# Shaping a nanobody against a MarR family regulator

The starting design is a nanobody of 113 residues, set against a MarR family winged helix-turn-helix transcriptional regulator from Companilactobacillus. Every structure and binding outcome here is computed, and nothing has been measured.

Target sequence: MKNIGYLAQDISILHRQYYKDTREQFDALKLNPTAACILLSVGDYPEITQNHVARLLVVDKGLATREIKKMETLGYLSKHDGSGKSKILELTENGAQVVDQIQDIRKKWWEKRFADTGLTEDSPLVASIERVVDSIVDPVEE

Starting design: EVQLVESGGGVVQPGGSLRLSCVASRIKLEDHYTAWYRQTPGNQRDWLATISSSGSADYADSVKGRFTVSRDNAKNTVYLQMNSLRPEDTALYYCRDRFILYWGQGTLVTVSS

The predicted pose of the binder on its target:
């Protein structure tokens, strides 16, 4: 790597390979990778809103809205009135089953990447990536 | 609502120890990465330590060997054990989870004689 800027190419290679390897499985679920991340976030965060999901994933609000509408039509999630001004998102029973499949697909893909390189889930690499991502997904001051 | 609440701060002499707690509601910290940060007035928050979902920990050089992060899954709590405290450790301490998009109030640690 000539300089640290070349890390951008490495990230793009990982993403493209992930997409290629998982495309058939996600197509069977009628999801693209962005929609899969959104649906997982709905499962992981009780009472998450569309705006929260968009911020959490650094995704355009319009794109998030469209993908959420598609998943609502597919029967994977629903909108409910919450205690605040915004509607909250919740998984349906089918959505929870789809989330389990997404988790398995993604977990197996990364386990293979680590196994092929002699890395483990305990690698400092995993913690370092999380820290860099945390610096991007910056909380607001209260 | 989903919250992280920091506690355990106080006044301690140099060389002393404190244990900070980060308690979560409505999410399981055992499924997440939890990080500790600290902040002095007029400065950005500094990363101190991270504990992974598997329980592996990583530390900033400035605290390695003095601070230990751990998790109690039954209490849904992450701890920061701080030993050999120094005056420069005086700060407001925060914990963070990726899904919580706001900083809490923090817990104040003051190290002075």
């Amino acid at each position: 790597m000539k300089n640290i800027g070349y890390l951008a190419q490495d990230i793009s290679i990982l993403h493209r390979q992930y997409y290629k390897d998982t495309r058939e499985q996600f197509d069977a679920l009628k999801l693209n990778p962005t929609a899969a991340c959104i649906l997982l976030s709905v499962g992981d965060y009780p009472e998450i809103t569309q705006n929260h999901v968009a911020r959490l994933l650094v995704v355009d609000k319009g794109l998030a809205t469209r993908e959420i509408k598609k998943m609502e039509t597919l029967g994977y999630l629903s909108k409910h009135d919450g205690s605040g001004k915004s509607k909250i998102l919740e998984l349906t029973e089918n959505g929870a089953q789809v989330v389990d499949q997404i988790q398995d697909i993604r977990k197996k893909w990364w386990e293979k990447r680590f196994a092929d390189t002699g890395l483990t889930e305990d690698s400092p690499l995993v913690a370092s990536i999380e820290r860099v991502v945390d610096s991007i997904v910056d909380p607001v001051e209260e | 609502e989903v919250q992280l609440v920091e506690s355990g701060g106080g006044v301690v002499q140099p060389g002393g120890s404190l244990r900070l707690s980060c308690v979560a509601s409505r999410i399981k910290l055992e499924d997440h990465y939890t990080a500790w940060y600290r902040q002095t007035p007029g400065n950005q928050r500094d990363w101190l330590a991270t504990i992974s979902s598997s329980g592996s920990a990583d530390y900033a050089d400035s605290v390695k060997g003095r601070f230990t992060v751990s998790r109690d899954n039954a209490k849904n709590t992450v701890y920061l054990q701080m030993n050999s405290l120094r005056p420069e450790d005086t700060a407001l301490y925060y914990c963070r989870d990726r899904f919580i998009l706001y900083w809490g109030q923090g817990t104040l640690v003051t190290v002075s004689s």

Numbering runs sequentially along each chain and follows no antibody scheme. The nanobody's CDR3 loop lies between the target's D44–L56 region and its C-terminal stretch from E130 onward. CDR1 reaches target E47 and the helix bearing E130, while CDR2 meets target D122. Framework residues add contacts, including W47 against target R131 and W103 against target P139.

Each round makes a substitution in the nanobody and compares it with the incumbent, the best design so far.

## Round 1: L101H

L101 in CDR3 rests against target H52, R55 and L56, and its backbone hydrogen-bonds with that of target V140. Is L101H predicted to strengthen, weaken or preserve binding?

Weaken it, by this estimate. The variant has no reliable modelled pose, and the starting design remains the incumbent. A polar aromatic ring may fit poorly where leucine offered a compact, nonpolar surface.

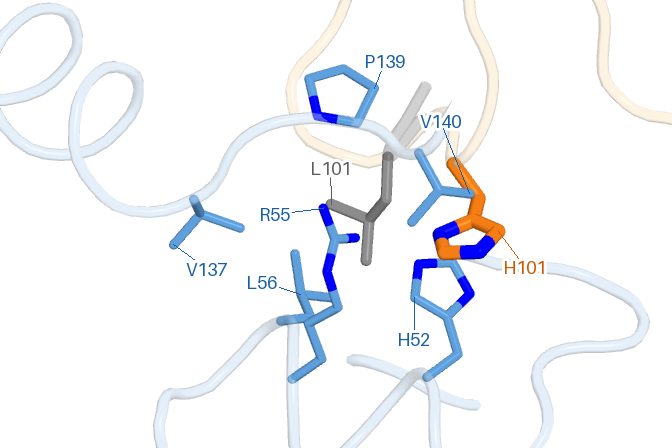
L101H with the old side chain in gray, the new one in orange, and target residues, including H52, R55 and L56, in blue. Dashes in these pictures mark polar contacts in a single prediction; the text goes by what most predictions agree on, which may be fewer bonds.

## Round 2: Y102G

Y102, also in CDR3, lies against target E142. Which word fits the predicted binding of Y102G: stronger or weaker?

Weaker. No convincing complex emerges, and the substitution is dropped. Glycine removes the ring and loosens the backbone, which may unsettle the segment that pairs with the target's tail.

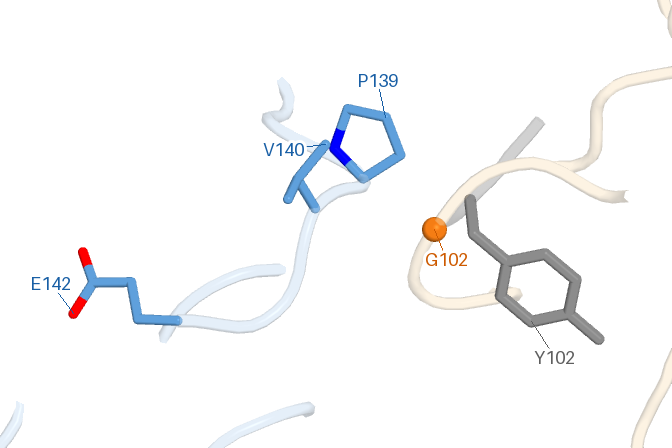
Y102G near target P139, V140 and E142.

## Round 3: R96S

R96 in CDR3 hydrogen-bonds to the backbone of target D134 and V137 and leans on D134 and P139. Where does the prediction place R96S: stronger binder, weaker binder or no change?

Weaker binder. Its placement is uncertain, and the incumbent stays. Serine is probably too short to reach the backbone carbonyls that accept hydrogen bonds from arginine.

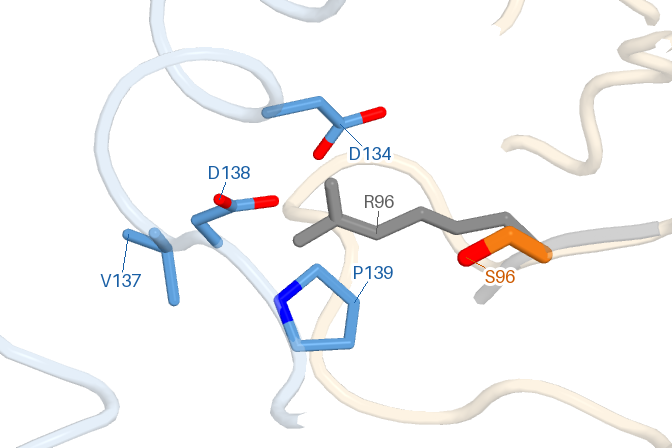
R96S laid onto the earlier design's pose, near target D134, V137 and P139.

## Round 4: S56H

S56 in CDR2 touches target D122 and forms a hydrogen bond with it. Would S56H be expected to mature affinity?

No, predicted affinity stays about flat, so serine is kept. Histidine only grazes target D122, which suggests that this hydrogen bond contributes little.

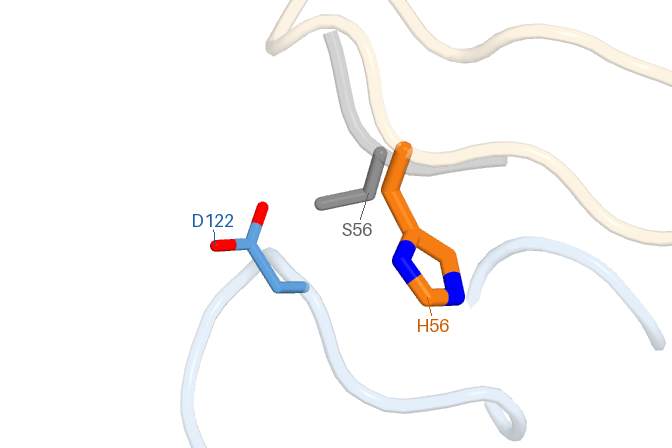
S56H beside target D122.

## Round 5: S54Y

S54 in CDR2 also hydrogen-bonds to target D122. What is your estimate: does S54Y strengthen, weaken or preserve binding?

It is predicted to weaken binding and is set aside. The model finds no dependable pose, perhaps because a large ring is hard to accommodate so close to the target's loop.

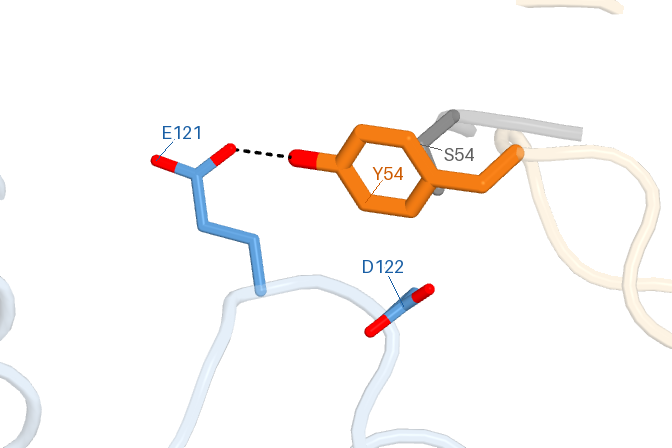
S54Y near target E121 and D122.

## Round 6: R26Q

R26 in CDR1 forms a salt bridge with target E47. Is the computed binding of R26Q stronger or weaker?

Weaker. The variant cannot be placed with confidence, and arginine stays. Glutamine can hydrogen-bond but carries no charge, so the likely cost is the lost attraction to the target's glutamate.

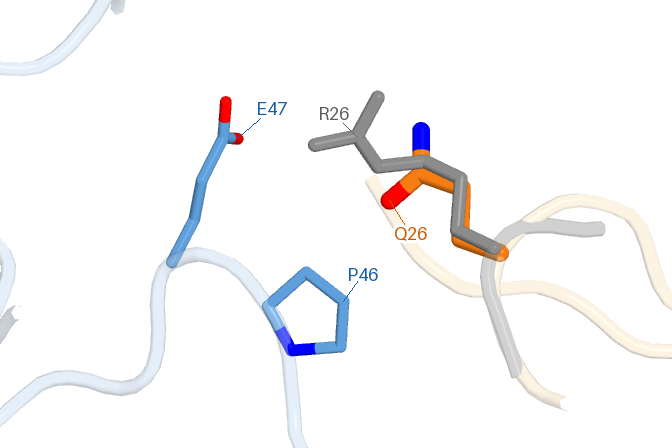
R26Q laid onto the earlier design's pose, near target P46 and E47.

## Round 7: L101P

Nanobody L101 sits against target H52, R55 and L56 and pairs its backbone with target V140. Sort L101P by predicted binding: stronger, weaker or no change?

Essentially no change, so leucine remains. Proline contacts target Y45 and H52 and keeps a backbone hydrogen bond with V140, while nanobody R98 loses touch with target V137. Taken with the histidine result, this suggests that the position suits a compact, nonpolar residue without needing leucine's exact contacts.

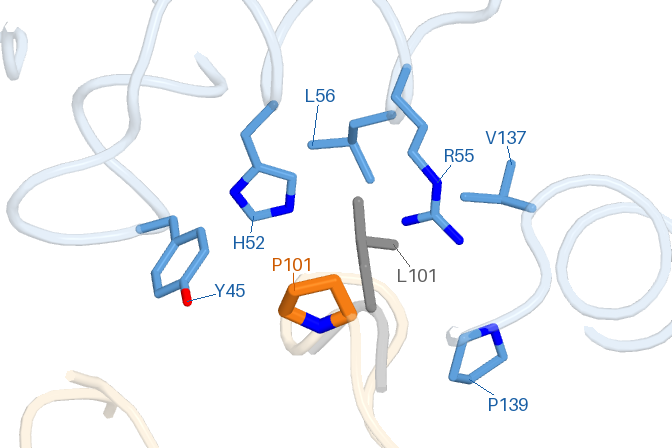
L101P among target Y45, H52, R55 and L56.

## Round 8: R96Y

Nanobody R96 bonds to the target backbone at D134 and V137, where a helix gives way to the tail. Does R96Y count as affinity-maturing in the model?

No, it erodes predicted affinity and is discarded. No trustworthy pose results. Tyrosine has more reach than serine, but its lone hydroxyl probably cannot replace arginine's charged, multi-donor tip.

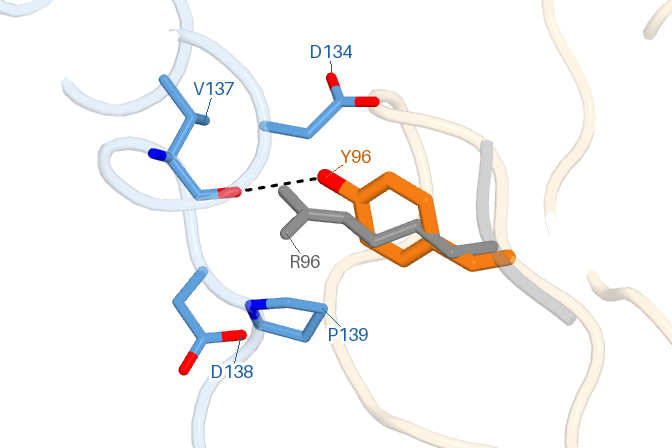
R96Y near target D134, V137, D138 and P139.

## Round 9: R96I

Besides its hydrogen bonds, nanobody R96 lies against target D134 and P139. Would you expect R96I to strengthen, weaken or preserve binding?

Weaken it, according to the prediction, which leaves the pose unresolved and the incumbent in place. Isoleucine's side chain donates no hydrogen bonds. With small, aromatic and aliphatic replacements all faring worse, arginine's combination of length, charge and donors appears to matter.

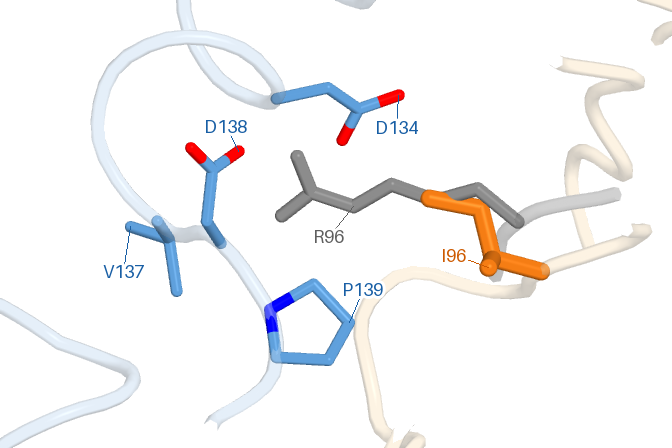
R96I near target D134, V137, D138 and P139.

## Round 10: F99G

F99 in CDR3 presses against target D44, Y45 and L56, and its backbone hydrogen-bonds to target H52. Pick the word for the modelled binding of F99G: stronger or weaker?

Stronger, and F99G becomes the incumbent. Glycine's backbone bonds to target Y45 as well as H52. Nanobody H32 and D97 gain hydrogen bonds to target Y45, with H32 also resting against it, while nanobody Y33 loses contact with target A127. Removing the ring seems to let polar groups gather around the target's tyrosine.

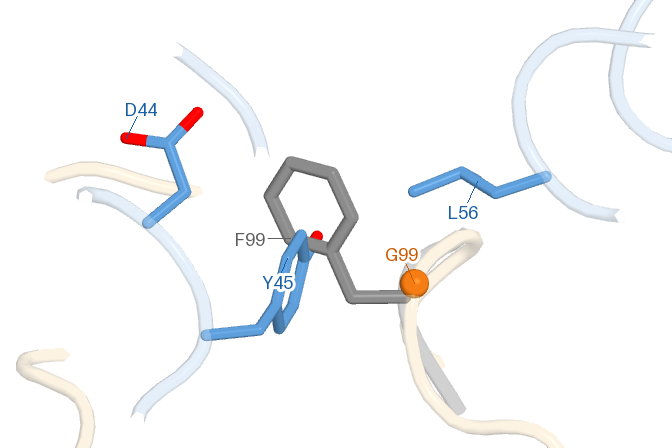
F99G beside target D44, Y45 and L56.

## Round 11: R98Q

R98 in CDR3 forms salt bridges with target E130 and D134, bonds to the E130 backbone, and lies along target L56, V133 and V137. Which predicted bin takes R98Q: stronger binder, weaker binder or no change?

Weaker binder, so arginine is retained. Glutamine hydrogen-bonds to target E130 and D134 and touches V133, but the salt bridges and the L56 and V137 contacts disappear. Nanobody L101 also loses packing against target V140. Neutral hydrogen bonds apparently cannot make up for the missing charge and reach.

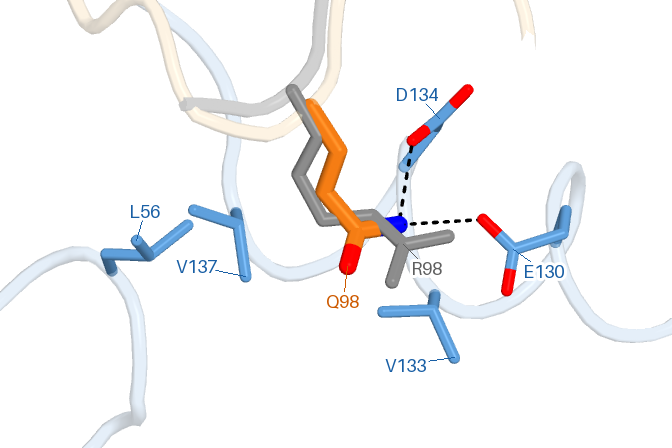
R98Q among target L56, E130, V133, D134 and V137.

## Round 12: R98D

Nanobody R98 pairs its positive charge with target E130 and D134. Is R98D predicted to mature affinity?

No, it erodes computed affinity severely and is rejected. The variant has no credible pose. Aspartate shortens the side chain and would face two like charges, which plausibly explains why it fares worse than glutamine.

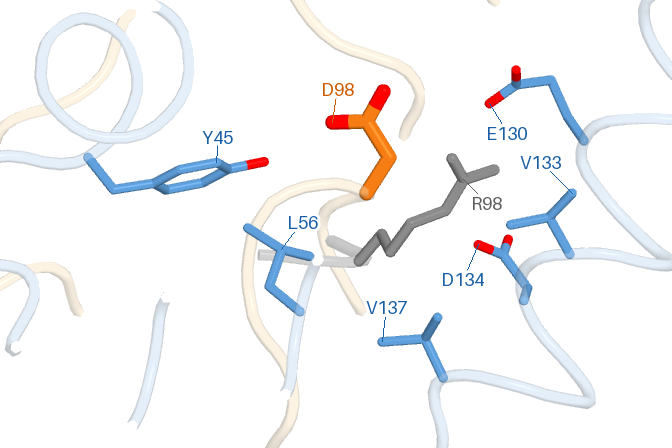
R98D laid onto the earlier design's pose, near target E130, V133 and D134.

## Round 13: Y33E

In the incumbent, Y33 of CDR1 rests on target E130. By your best estimate, does Y33E strengthen, weaken or preserve binding?

It weakens binding greatly, by the model's estimate, and is not kept. No pose can be assigned with confidence. The new carboxylate is probably repelled by target E130 and nearby D134.

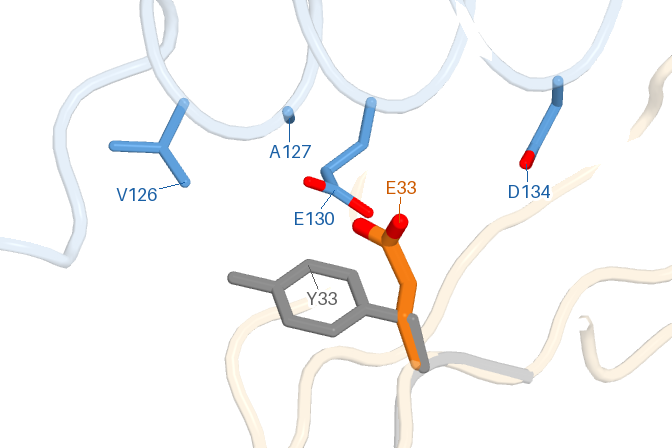
Y33E laid onto the earlier design's pose, near target V126, A127, E130 and D134.

## Round 14: Y33T

Nanobody Y33 touches target E130 without hydrogen-bonding to it. Stronger or weaker: which describes the predicted binding of Y33T?

Much stronger, making F99G/Y33T the incumbent. Threonine keeps the contact with target E130 and adds a hydrogen bond. Nanobody H32 now touches target D44, T50 touches target A127, and S54 bonds to the backbone of target E121. Meanwhile, nanobody S54 and S56 give up their bonds to target D122, and R96 loses packing against target D134. A small, neutral donor seems to suit the acidic helix and may let the surrounding loops reseat.

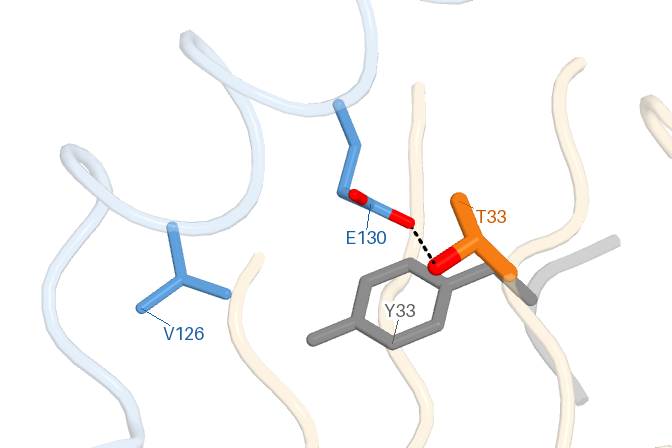
Y33T beside target V126 and E130.

## Round 15: A57L

A57 in CDR2 only brushes target P124 and A127. How does the model sort A57L: stronger binder, weaker binder or no change?

Stronger binder, and F99G/Y33T/A57L takes over as the incumbent. Leucine makes just as little contact, so its own interactions do not explain the gain. Its neighbours S56 and D58 now lie against target A127, hinting at an indirect effect on the loop's position.

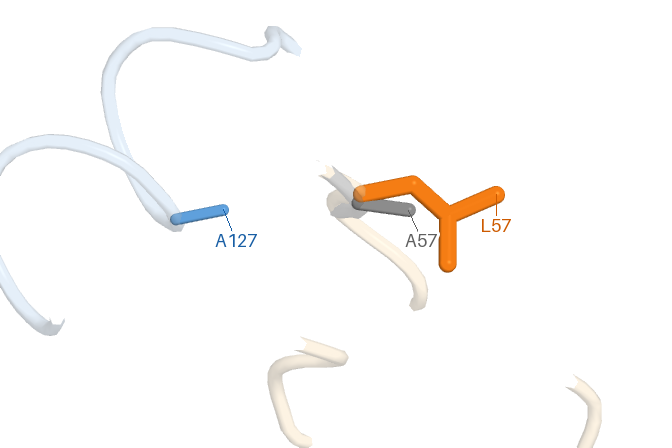
A57L near target A127.

## Round 16: G99F

The backbone of nanobody G99 hydrogen-bonds to target Y45 and H52. Would G99F, which restores the original residue, be expected to mature affinity?

No, predicted affinity falls sharply, and glycine stays. Phenylalanine contacts target S41, D44, Y45 and L56, and nanobody V2 touches target Y45. The backbone bond to target H52 survives, but the one to Y45 is lost. Nanobody H32 also parts from target Y45, and D58 from target A127. As in round 10, the ring's packing appears to be worth less than the polar network it displaces.

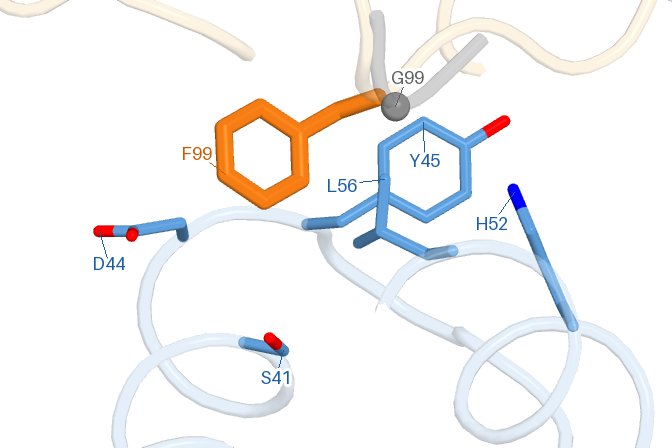
G99F among target S41, D44, Y45, H52 and L56.

## The resulting design

The best design is F99G/Y33T/A57L. It is predicted to bind far better than the starting design, with a confidently modelled interface.

Its sequence: EVQLVESGGGVVQPGGSLRLSCVASRIKLEDHTTAWYRQTPGNQRDWLATISSSGSLDYADSVKGRFTVSRDNAKNTVYLQMNSLRPEDTALYYCRDRGILYWGQGTLVTVSS

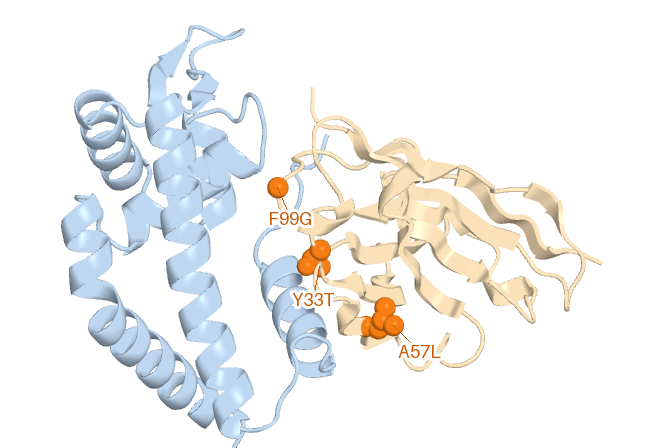
The whole final complex, with the target in pale blue, the nanobody in pale orange, and side chains that differ from the start as orange spheres.

## What this target wants from a binder

The predictions favor positive charge facing the target's acidic residues. Keep nanobody R98 against target E130 and D134, R26 against target E47, and R96 bonded to the target backbone at D134 and V137. Every replacement tried for these arginines lowers predicted binding, and acids facing target E130, at nanobody position 33 or 98, are especially costly.

They also favor small residues at two nanobody positions. Threonine at 33 offers target E130 a hydrogen bond, and glycine at 99 appears to leave room for H32 and D97 to engage target Y45. The original aromatic residues do worse at both. Leucine at 57 helps, probably indirectly.

Elsewhere on the nanobody, the models prefer leucine or proline over histidine at 101, tyrosine over glycine at 102, and serine over tyrosine at 54, while position 56 tolerates histidine.